The target was Spore-associated protein A from Jiangellaceae, and the binder was an antibody Fv.

Target sequence: MAAAAGPCGSSYRHIGHYPIGSSPVLGYMDVYWSGTTKRNCMVVNHSSATYGIKLYTEASIWPYGWSPPSCPSSVGCDGGMYSYYAGPVYTPAGVDMSNRCLNLKGVVDWTTATRTRVHCG

Starting design: VH: EVQLVESGGGLVQPGGSLRLSCAASGFTFSDYPMNWVRQAPGKGLEWVGQIRGKFPGGTTHYAESVKGRFTISRDDSKNSLYLQMNSLKTEDTAVYYCARLPPSRIYGQYWGQGTTVTVSS VL: DIVMTQTPLSLSVTPGQPASISCKSSQSELETNTIIFVNWVLQKPGQSPQRLIYEISNRDSGVPDRFSGSGSGTDFTLKISRVEAEDVGVYYCMQYSDIKTFGQGTKLEIK

Backbone model:
């Protein structure tokens, strides 16, 4: 039972929610996990302060110890002038994230938040 | 096709004031934060400050060396960026660049040709 | 504020030989639980600066593959596998966080 079909697909469940910026918070990194695909997924959502406003918005997700993903040629990065969200973005297919940590990058209105070594399984 | 053209540099005495302008073309100016960067004679690059684009509040950020003396503003209807410099010191002598410095992998970085400010008795 | 320290400050290289420039940040990701991203910027004589490398290791469009960036934590490196005459200028590392901070610059000359 999911609260509205998740942006990452039906096998993904929400596991993390991290702010981008403060006073006000401009957006959130919303992180998901699938035991079926063994992948993490993320969406960067605009906050109530930025909802509907066309701003630079970026989501990037990759395994700890790896280089950041290419944009836009990789499923791990999405960026552009968006009004509501960026993503979904995924860790590489065929890489089992069960025992790996994540790196995250989120951008809203050119304001960047990152997290390293999170959700280590 | 992107162009940034600075103007308003000149000779000014310590304690004086000067206003620099930057005319932008070739992109949607209001979508981007804009930066001032300076370079003293024979020295390296020093970031001066930035002003955000679309998000309300006109948020600015400054290097500590110029806080309280310099003010960045913009006029999106004229595609123009400004730097008001007050209480000038001899160490403010530099070439001042207007720059678009996005953290994005997708959008390019652009610099103007610079305008020279000399603060001398 | 993060301080970016470059070494060497000056480098003289015979054409065709490699060059390496180091950049070290004053803060580590362990203390901040955040990632430090570094850009590399080149200012050729008489020209405005131009970005070469973004986010540690990614070449900008049109940058030759002889340029490469690497690093993690506090230590970052720009390498030029075979220096050419057109590569002369001053190289800066720059971190891009809440504020932007440049290293002191490394002047590359042809010997």
């Amino acid at each position: 039972m999911a609260a509205a079909a998740g942006p990452c697909g039906s096998s993904y469940r929400h596991i993390g929610h991290y702010p981008i910026g403060s006073s006000p918070v401009l957006g959130y990194m919303d992180v998901y996990w699938s035991g079926t695909t063994k992948r993490n997924c993320m969406v960067v959502n605009h906050s109530s302060a930025t909802y509907g406003i066309k701003l630079y918005t970026e989501a990037s997700i990759w395994p700890y110890g790896w280089s950041p993903p290419s944009c836009p040629s990789s499923v791990g990065c999405d960026g552009g002038m968006y009004s509501y969200y960026a993503g979904p973005v995924y860790t590489p297919a065929g890489v089992d994230m069960s025992n790996r940590c994540l790196n995250l990058k989120g951008v809203v209105d050119w304001t960047t938040a990152t997290r390293t070594r999170v959700h280590c399984g | 096709e992107v162009q940034l053209v600075e103007s308003g540099g000149g000779l000014v005495q310590p304690g004086g004031s000067l206003r620099l302008s930057c005319a932008a073309s070739g992109f949607t100016f209001s979508d981007y934060p804009m930066n001032w960067v300076r370079q003293a004679p024979g020295k390296g690059l020093e970031w001066v400050g930035q002003i955000r684009g679309k998000f309300p509040g006109g948020t600015t950020h400054y290097a500590e060396s110029v806080k309280g003396r310099f003010t960045i503003s913009r006029d999106d209807s004229k595609n123009s960026l400004y730097l008001q410099m007050n209480s000038l010191k001899t160490e403010d002598t530099a070439v001042y660049y207007c720059a678009r410095l996005p953290p994005s992998r997708i959008y390019g970085q652009y610099w103007g040709q610079g305008t020279t400010v000399t603060v001398s008795s | 504020d993060i301080v970016m320290t470059q070494t060497p400050l000056s480098l003289s290289v015979t054409p065709g030989q490699p060059a390496s420039i180091s950049c070290k940040s004053s803060q580590s990701e362990l203390e901040t639980n955040t990632i430090i991203f570094v850009n590399w910027v080149l200012q050729k004589p008489g020209q405005s600066p131009q970005r070469l490398i973004y986010e540690i290791s990614n070449r900008d469009s049109g940058v030759p593959d002889r340029f490469s960036g690497s690093g993690s934590g506090t230590d970052f490196t720009l390498k030029i596998s075979r220096v050419e005459a057109e590569d002369v200028g001053v190289y800066y590392c720059m971190q891009y966080s809440d504020i932007k901070t440049f290293g002191q610059g490394t002047k590359l000359e042809i010997k």

The site spanned several strands and adjoining loops, presenting aromatic Tyr56, Trp62 and Trp110 alongside charged Glu58, Lys105 and Asp109. Binder residues are marked heavy or light and numbered sequentially along each chain; unmarked residues belong to the target. All structures were modelled and all binding outcomes predicted from them, with nothing measured.

## Mutant 1: heavy Y32F

Heavy Tyr32, in CDR-H1, rested against Trp110. Its change to phenylalanine was flagged as probably binding tighter than the starting design, and the mutant became the current lead. The ring kept its contact, suggesting that this spot suited a nonpolar aromatic without the hydroxyl.

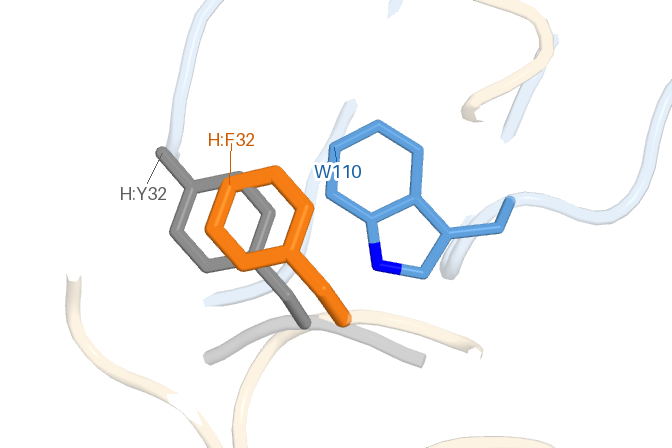
Heavy Y32F beside Trp110, with the old side chain gray, the new one orange and target residues blue. Here and below, any dashes link polar atoms that lie close in one sampled model; the text follows the consensus of the predictions, so the two can differ.

## Mutant 2: heavy F55V / light F37S

Heavy Phe55 in CDR-H2 touched Leu26, Thr50 and Leu55, while light Phe37 in CDR-L1 met Trp62 and Lys105. Our calculations indicated that the pair disfavored complex formation. The valine traded Leu26 for Asp109, the serine made no lasting contact, and heavy Ser104 lost Tyr56. Reduced hydrophobic coverage at either position could have been responsible.

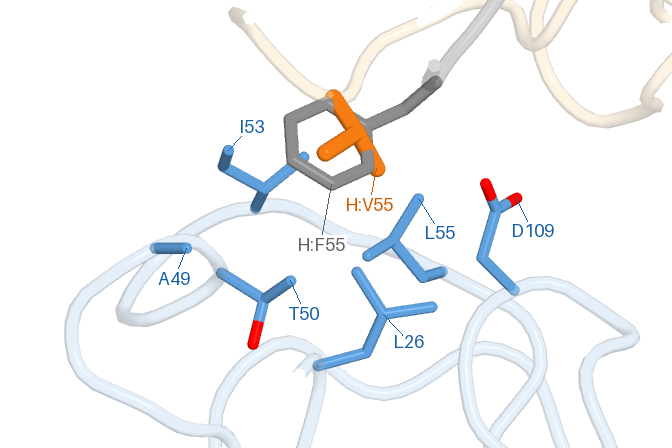
Heavy F55V among Leu26, Thr50, Leu55 and Asp109.

## Mutant 3: heavy P33W/R105L

Heavy Pro33 lay against Trp110. Heavy Arg105, in CDR-H3, touched Glu58, Pro68 and Cys71 and hydrogen-bonded to the Pro69 backbone. If these changes went ahead, the current lead was predicted to remain the far better binder. No reliable pose emerged, so crowding of Trp110 by the new tryptophan was only a possibility.

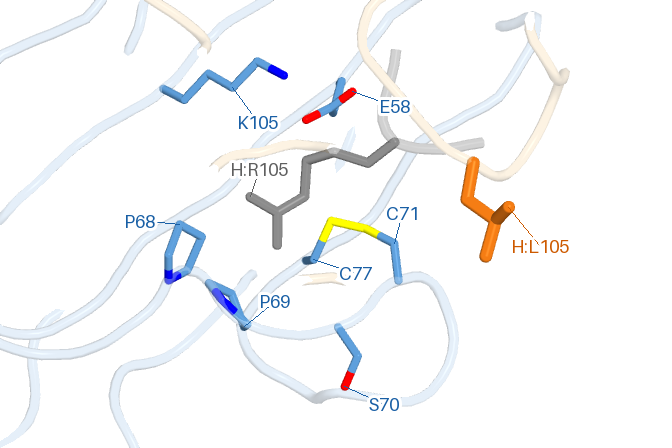
Heavy R105L laid onto the earlier pose, near Glu58, Pro69 and Cys71.

## Mutant 4: light L30D/I35Y

In CDR-L1, light Leu30 grazed Arg117, while light Ile35 nestled among Trp62, Asn103, Thr114 and Thr116. Predicted binding deteriorated after these changes. The aspartate formed a salt bridge with Arg117 and the tyrosine added Pro68 to its neighbors, so the contacts did not explain the loss.

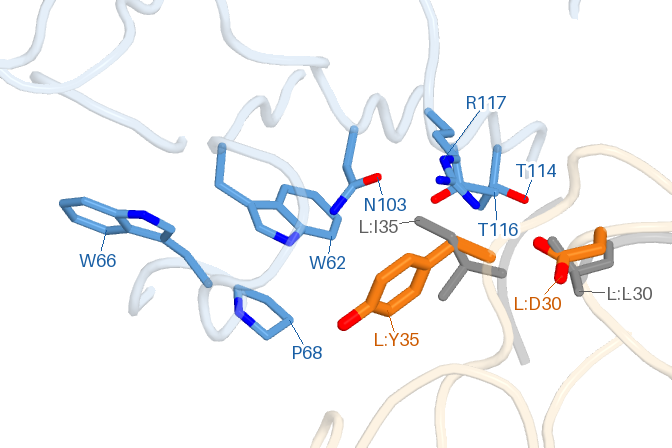
Light L30D/I35Y with Trp62, Pro68, Thr114 and Arg117.

## Mutant 5: heavy P103R / light I35A

Heavy Pro103 in CDR-H3 leaned on Trp110, and light Ile35 covered the patch around Trp62 and Thr114. The computed best guess was that these changes greatly weakened binding. The complex could not be modelled with confidence. Alanine may have underfilled its patch, or arginine may have been repelled by Lys105.

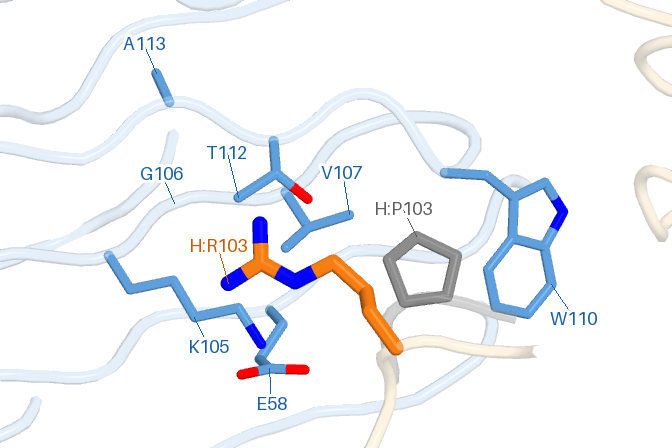
Heavy P103R laid onto the earlier pose, near Lys105, Trp110 and Thr112.

## Mutant 6: heavy R105K

Heavy Arg105 reached Glu58, Pro68, Pro69 and Cys71 but sat near the like-charged Lys105. Lysine was flagged as probably indistinguishable from the current lead in binding and was not kept. It retained only Cys71, suggesting that arginine's other contacts brought little net benefit.

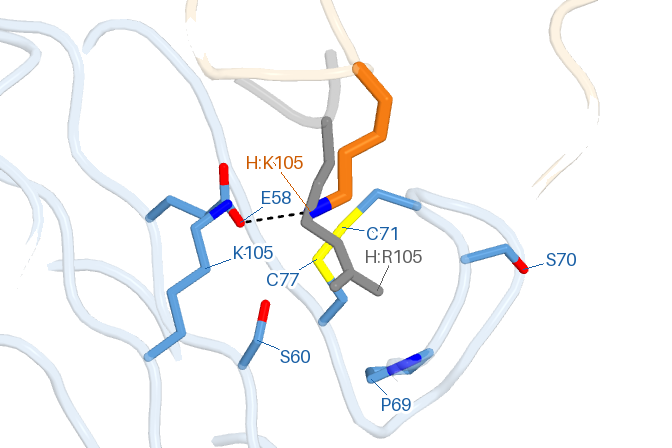
Heavy R105K with Glu58, Pro69, Cys71 and Lys105.

## Mutant 7: heavy P56E / light E55Q

Heavy Pro56 in CDR-H2 brushed Asp109, and light Glu55 in CDR-L2 formed a salt bridge with Lys105, close to Glu58. Our calculations indicated that the pair strongly disfavored complex formation. Without a dependable pose, the cause stayed open: a new acid near Asp109 and loss of the charge facing Lys105 were both plausible.

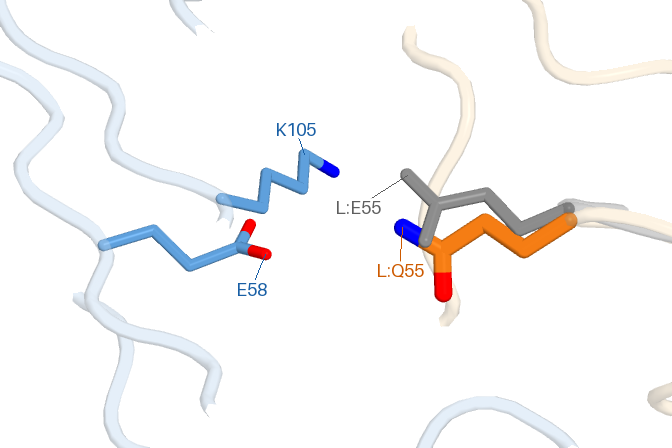
Light E55Q laid onto the earlier pose, beside Glu58 and Lys105.

## Mutant 8: heavy Y107F / light I35F

Heavy Tyr107 in CDR-H3 contacted Tyr56 and Trp110, while light Ile35 occupied the Trp62 patch. If adopted, this pair was expected to bind less well than the current lead. Both phenylalanines kept the old contacts, and heavy Phe107 added Met81, but heavy Arg105 lost its bond to Pro69 and heavy Ile106 exchanged Cys71 for Pro72. Together with mutant 4, this hinted that rings suited light position 35 poorly.

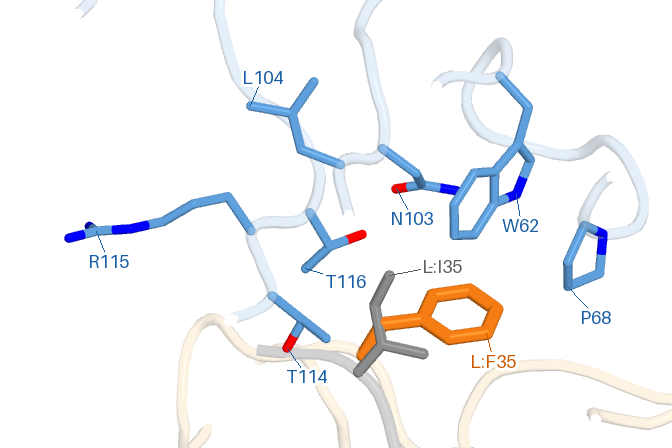
Light I35F among Trp62, Asn103, Thr114 and Thr116.

## Mutant 9: heavy R105K / light I35N

Heavy Arg105 lay along Glu58, Pro68 and Cys71, and light Ile35 lay against Trp62 and its neighbors. Modelled binding deteriorated sharply. The lysine held no stable contact, while the asparagine bonded to Thr116 but left Trp62 and Asn103. Since heavy R105K alone had been neutral, lost hydrophobic packing at light position 35 was the likelier cause.

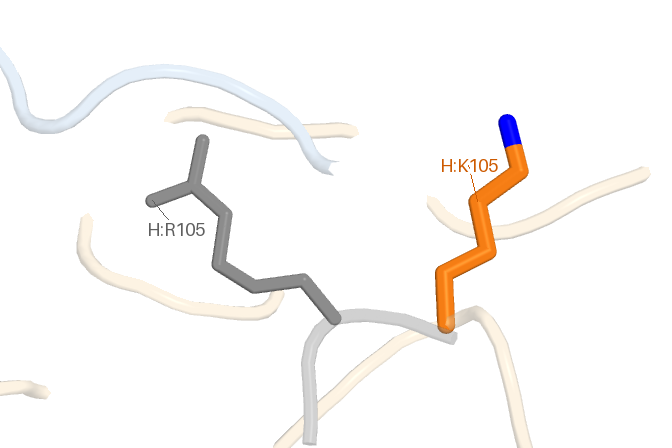
Heavy R105K, with the old binder laid onto the new pose and no target residue near enough to draw.

## Mutant 10: heavy P56K/P103H

Heavy Pro56 scarcely reached Asp109, and heavy Pro103 touched Trp110. The computed best guess was that the pair strengthened binding, and it became the current lead. The lysine met Leu26, the histidine touched Lys105 and hydrogen-bonded to Thr112, and heavy Arg52 gained contact with Trp110. The longer side chains probably reached surface that proline could not, though neither change was tested alone.

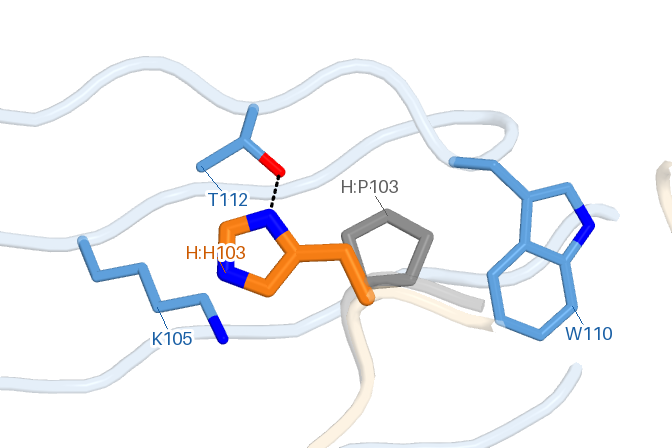
Heavy P103H with Lys105, Trp110 and Thr112.

## Mutant 11: heavy P33N / light N33Y

Heavy Pro33 sat against Trp110, while light Asn33 skimmed Thr114, Arg115 and Thr116. The pair was flagged as probably binding far more loosely than the current lead. It gave no trustworthy pose, as in mutant 3, which also replaced heavy Pro33. That implicated the proline, although each mutant carried a second change.

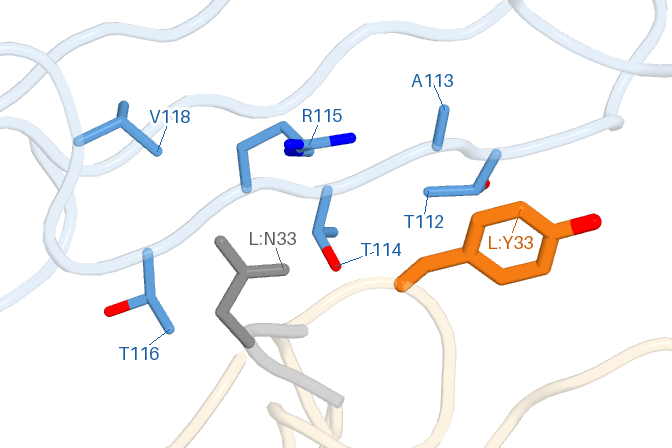
Light N33Y laid onto the earlier pose, near Thr114, Arg115 and Thr116.

## Mutant 12: heavy P102V

Heavy Pro102 in CDR-H3 pressed against Trp110. Our calculations indicated that valine strongly disfavored complex formation. It made no persistent contact, heavy Arg52 lost its Asp109 salt bridge and Trp110 contact, and heavy His103 lost its bond to Thr112. Such widespread losses from one change suggested that proline's rigid ring held the loop in shape.

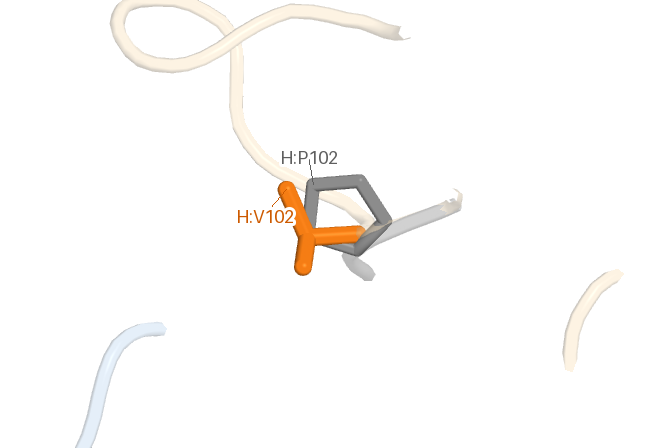
Heavy P102V, with the old binder laid onto the new pose and no target residue near enough to draw.

## Mutant 13: heavy H103P / light F37L

Heavy His103 touched Lys105 and bonded to Thr112, while light Phe37 met Trp62 and Lys105. If these changes went ahead, the current lead was predicted to be matched as a binder, so it stayed. The proline returned to Trp110, the leucine kept only Lys105, and light Glu29 gained a hydrogen bond to Tyr64. Either both changes were mild or their effects cancelled.

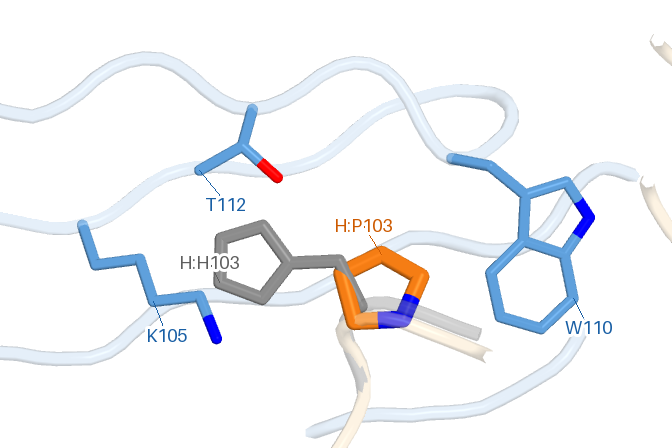
Heavy H103P with Lys105, Trp110 and Thr112.

## Mutant 14: heavy R105S / light F37L

Heavy Arg105 now formed a salt bridge with Glu58 and touched Pro68, Pro69, Cys71 and Cys77; light Phe37 still met Trp62 and Lys105. Predicted binding improved, making this mutant the current lead. The serine hydrogen-bonded to Glu58 and Lys105, and the leucine kept the ring's partners. A small neutral hydroxyl plausibly suited these opposite charges better than another cation, though its contribution was not isolated.

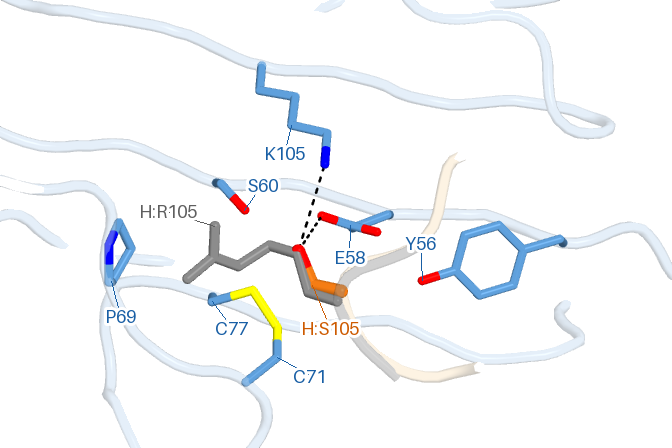
Heavy R105S with Glu58, Pro69, Cys71 and Lys105.

## Mutant 15: heavy H103Y / light N33D

Heavy His103 bonded to Thr112, and light Asn33 lay at the fringe of Thr114, Arg115 and Thr116. The computed best guess was that the pair weakened binding. The tyrosine only grazed Lys105, Trp110 and Thr112, and the aspartate stayed peripheral. Because proline had been tolerated at heavy position 103, poor fit of the larger ring seemed likelier than the lost hydrogen bond alone.

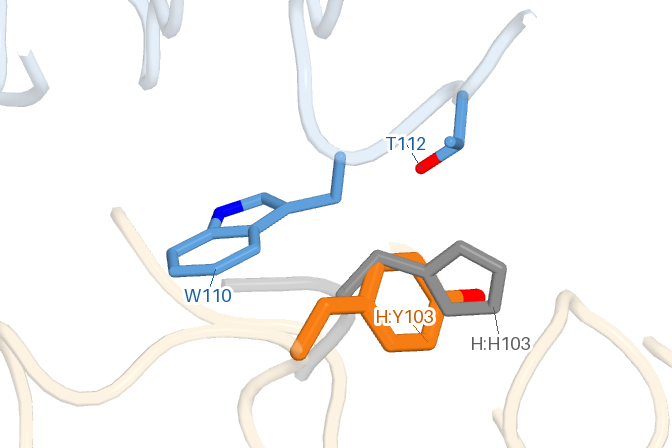
Heavy H103Y beside Trp110 and Thr112.

## Mutant 16: heavy P102Y/S104I

Heavy Pro102 and heavy Ser104 both touched Trp110, and the serine also hydrogen-bonded to Tyr56. The pair was flagged as probably a much looser binder than the current lead. Its placement was uncertain, but added bulk and loss of the proline may have distorted CDR-H3. Isoleucine also lacked a hydroxyl to offer Tyr56.

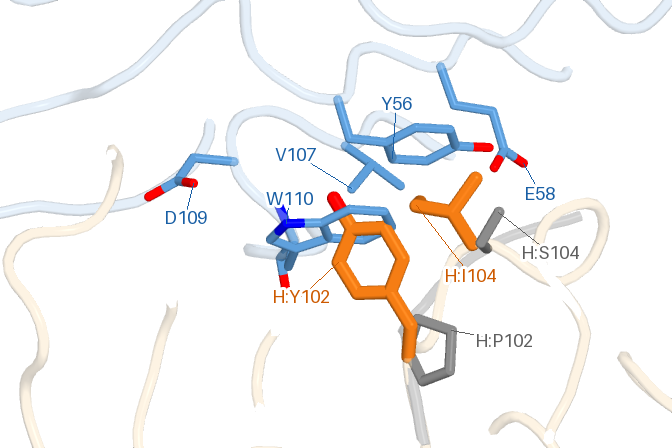
Heavy P102Y/S104I laid onto the earlier pose, near Tyr56 and Trp110.

## Mutant 17: heavy K56P/H103Y

Heavy Lys56 by now touched Leu26, paired with Asp109 and bonded to Thr111, while heavy His103 bonded to Thr112. Our calculations indicated that these changes strongly disfavored complex formation. The proline fell out of contact, the tyrosine touched Lys105 and Thr112 without hydrogen bonding, and heavy Ser105 lost its bonds to Glu58. The steeper decline than in mutant 15 suggested that heavy Lys56 mattered.

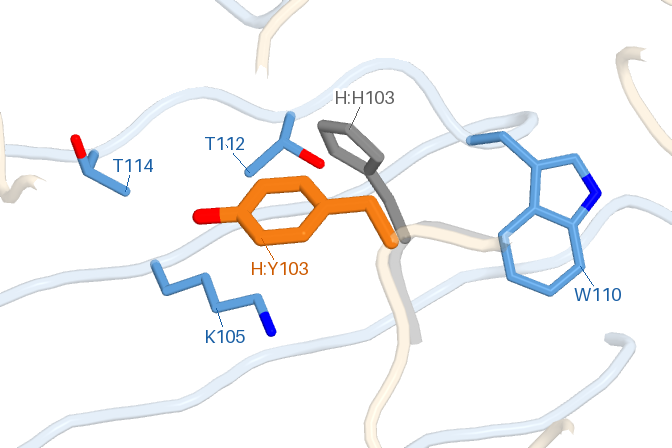
Heavy H103Y with Lys105, Trp110, Thr112 and Thr114.

## The final design and the target's preferences

Mutant 14 was the best overall and was predicted to bind far better than the start. It carried heavy Y32F/P56K/P103H/R105S and light F37L.

Final design: VH: EVQLVESGGGLVQPGGSLRLSCAASGFTFSDFPMNWVRQAPGKGLEWVGQIRGKFKGGTTHYAESVKGRFTISRDDSKNSLYLQMNSLKTEDTAVYYCARLPHSSIYGQYWGQGTTVTVSS VL: DIVMTQTPLSLSVTPGQPASISCKSSQSELETNTIILVNWVLQKPGQSPQRLIYEISNRDSGVPDRFSGSGSGTDFTLKISRVEAEDVGVYYCMQYSDIKTFGQGTKLEIK

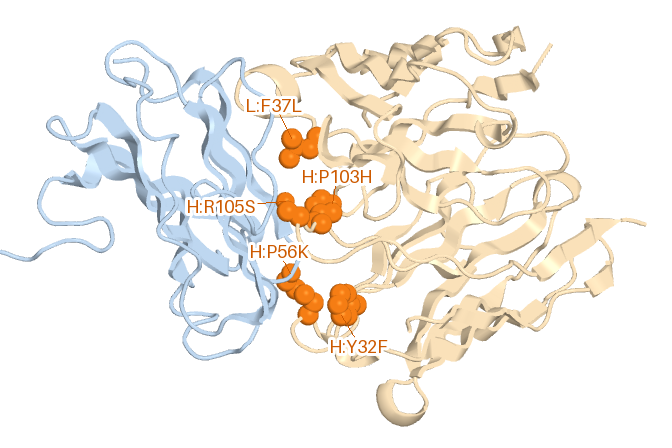
The whole final complex, with the target pale blue, the binder pale orange and side chains that differ from the start as orange spheres.

The predictions favored nonpolar rings around Trp110, supplied by heavy Phe32, Pro33 and Pro102, with single changes supporting the first and last. Nearby, heavy Ser104 and heavy Tyr107 engaged Tyr56, and heavy Phe55 covered Leu55. The Trp62 patch appeared to prefer a branched hydrophobic residue, light Ile35, beside leucine or phenylalanine at light position 37.

At the polar surfaces, the models favored complementary partners: heavy Arg52 and heavy Lys56 at Asp109, light Glu55 at Lys105, and small, neutral heavy Ser105 between Glu58 and Lys105. Heavy position 103 accommodated histidine or proline.

The predictions argued against replacing heavy Pro33 or Pro102, putting tyrosine or arginine at heavy position 103, placing an acid near Asp109, or making light position 35 aromatic, tiny or polar. Except for heavy Pro102, these cautions rested on paired changes and were correspondingly less certain.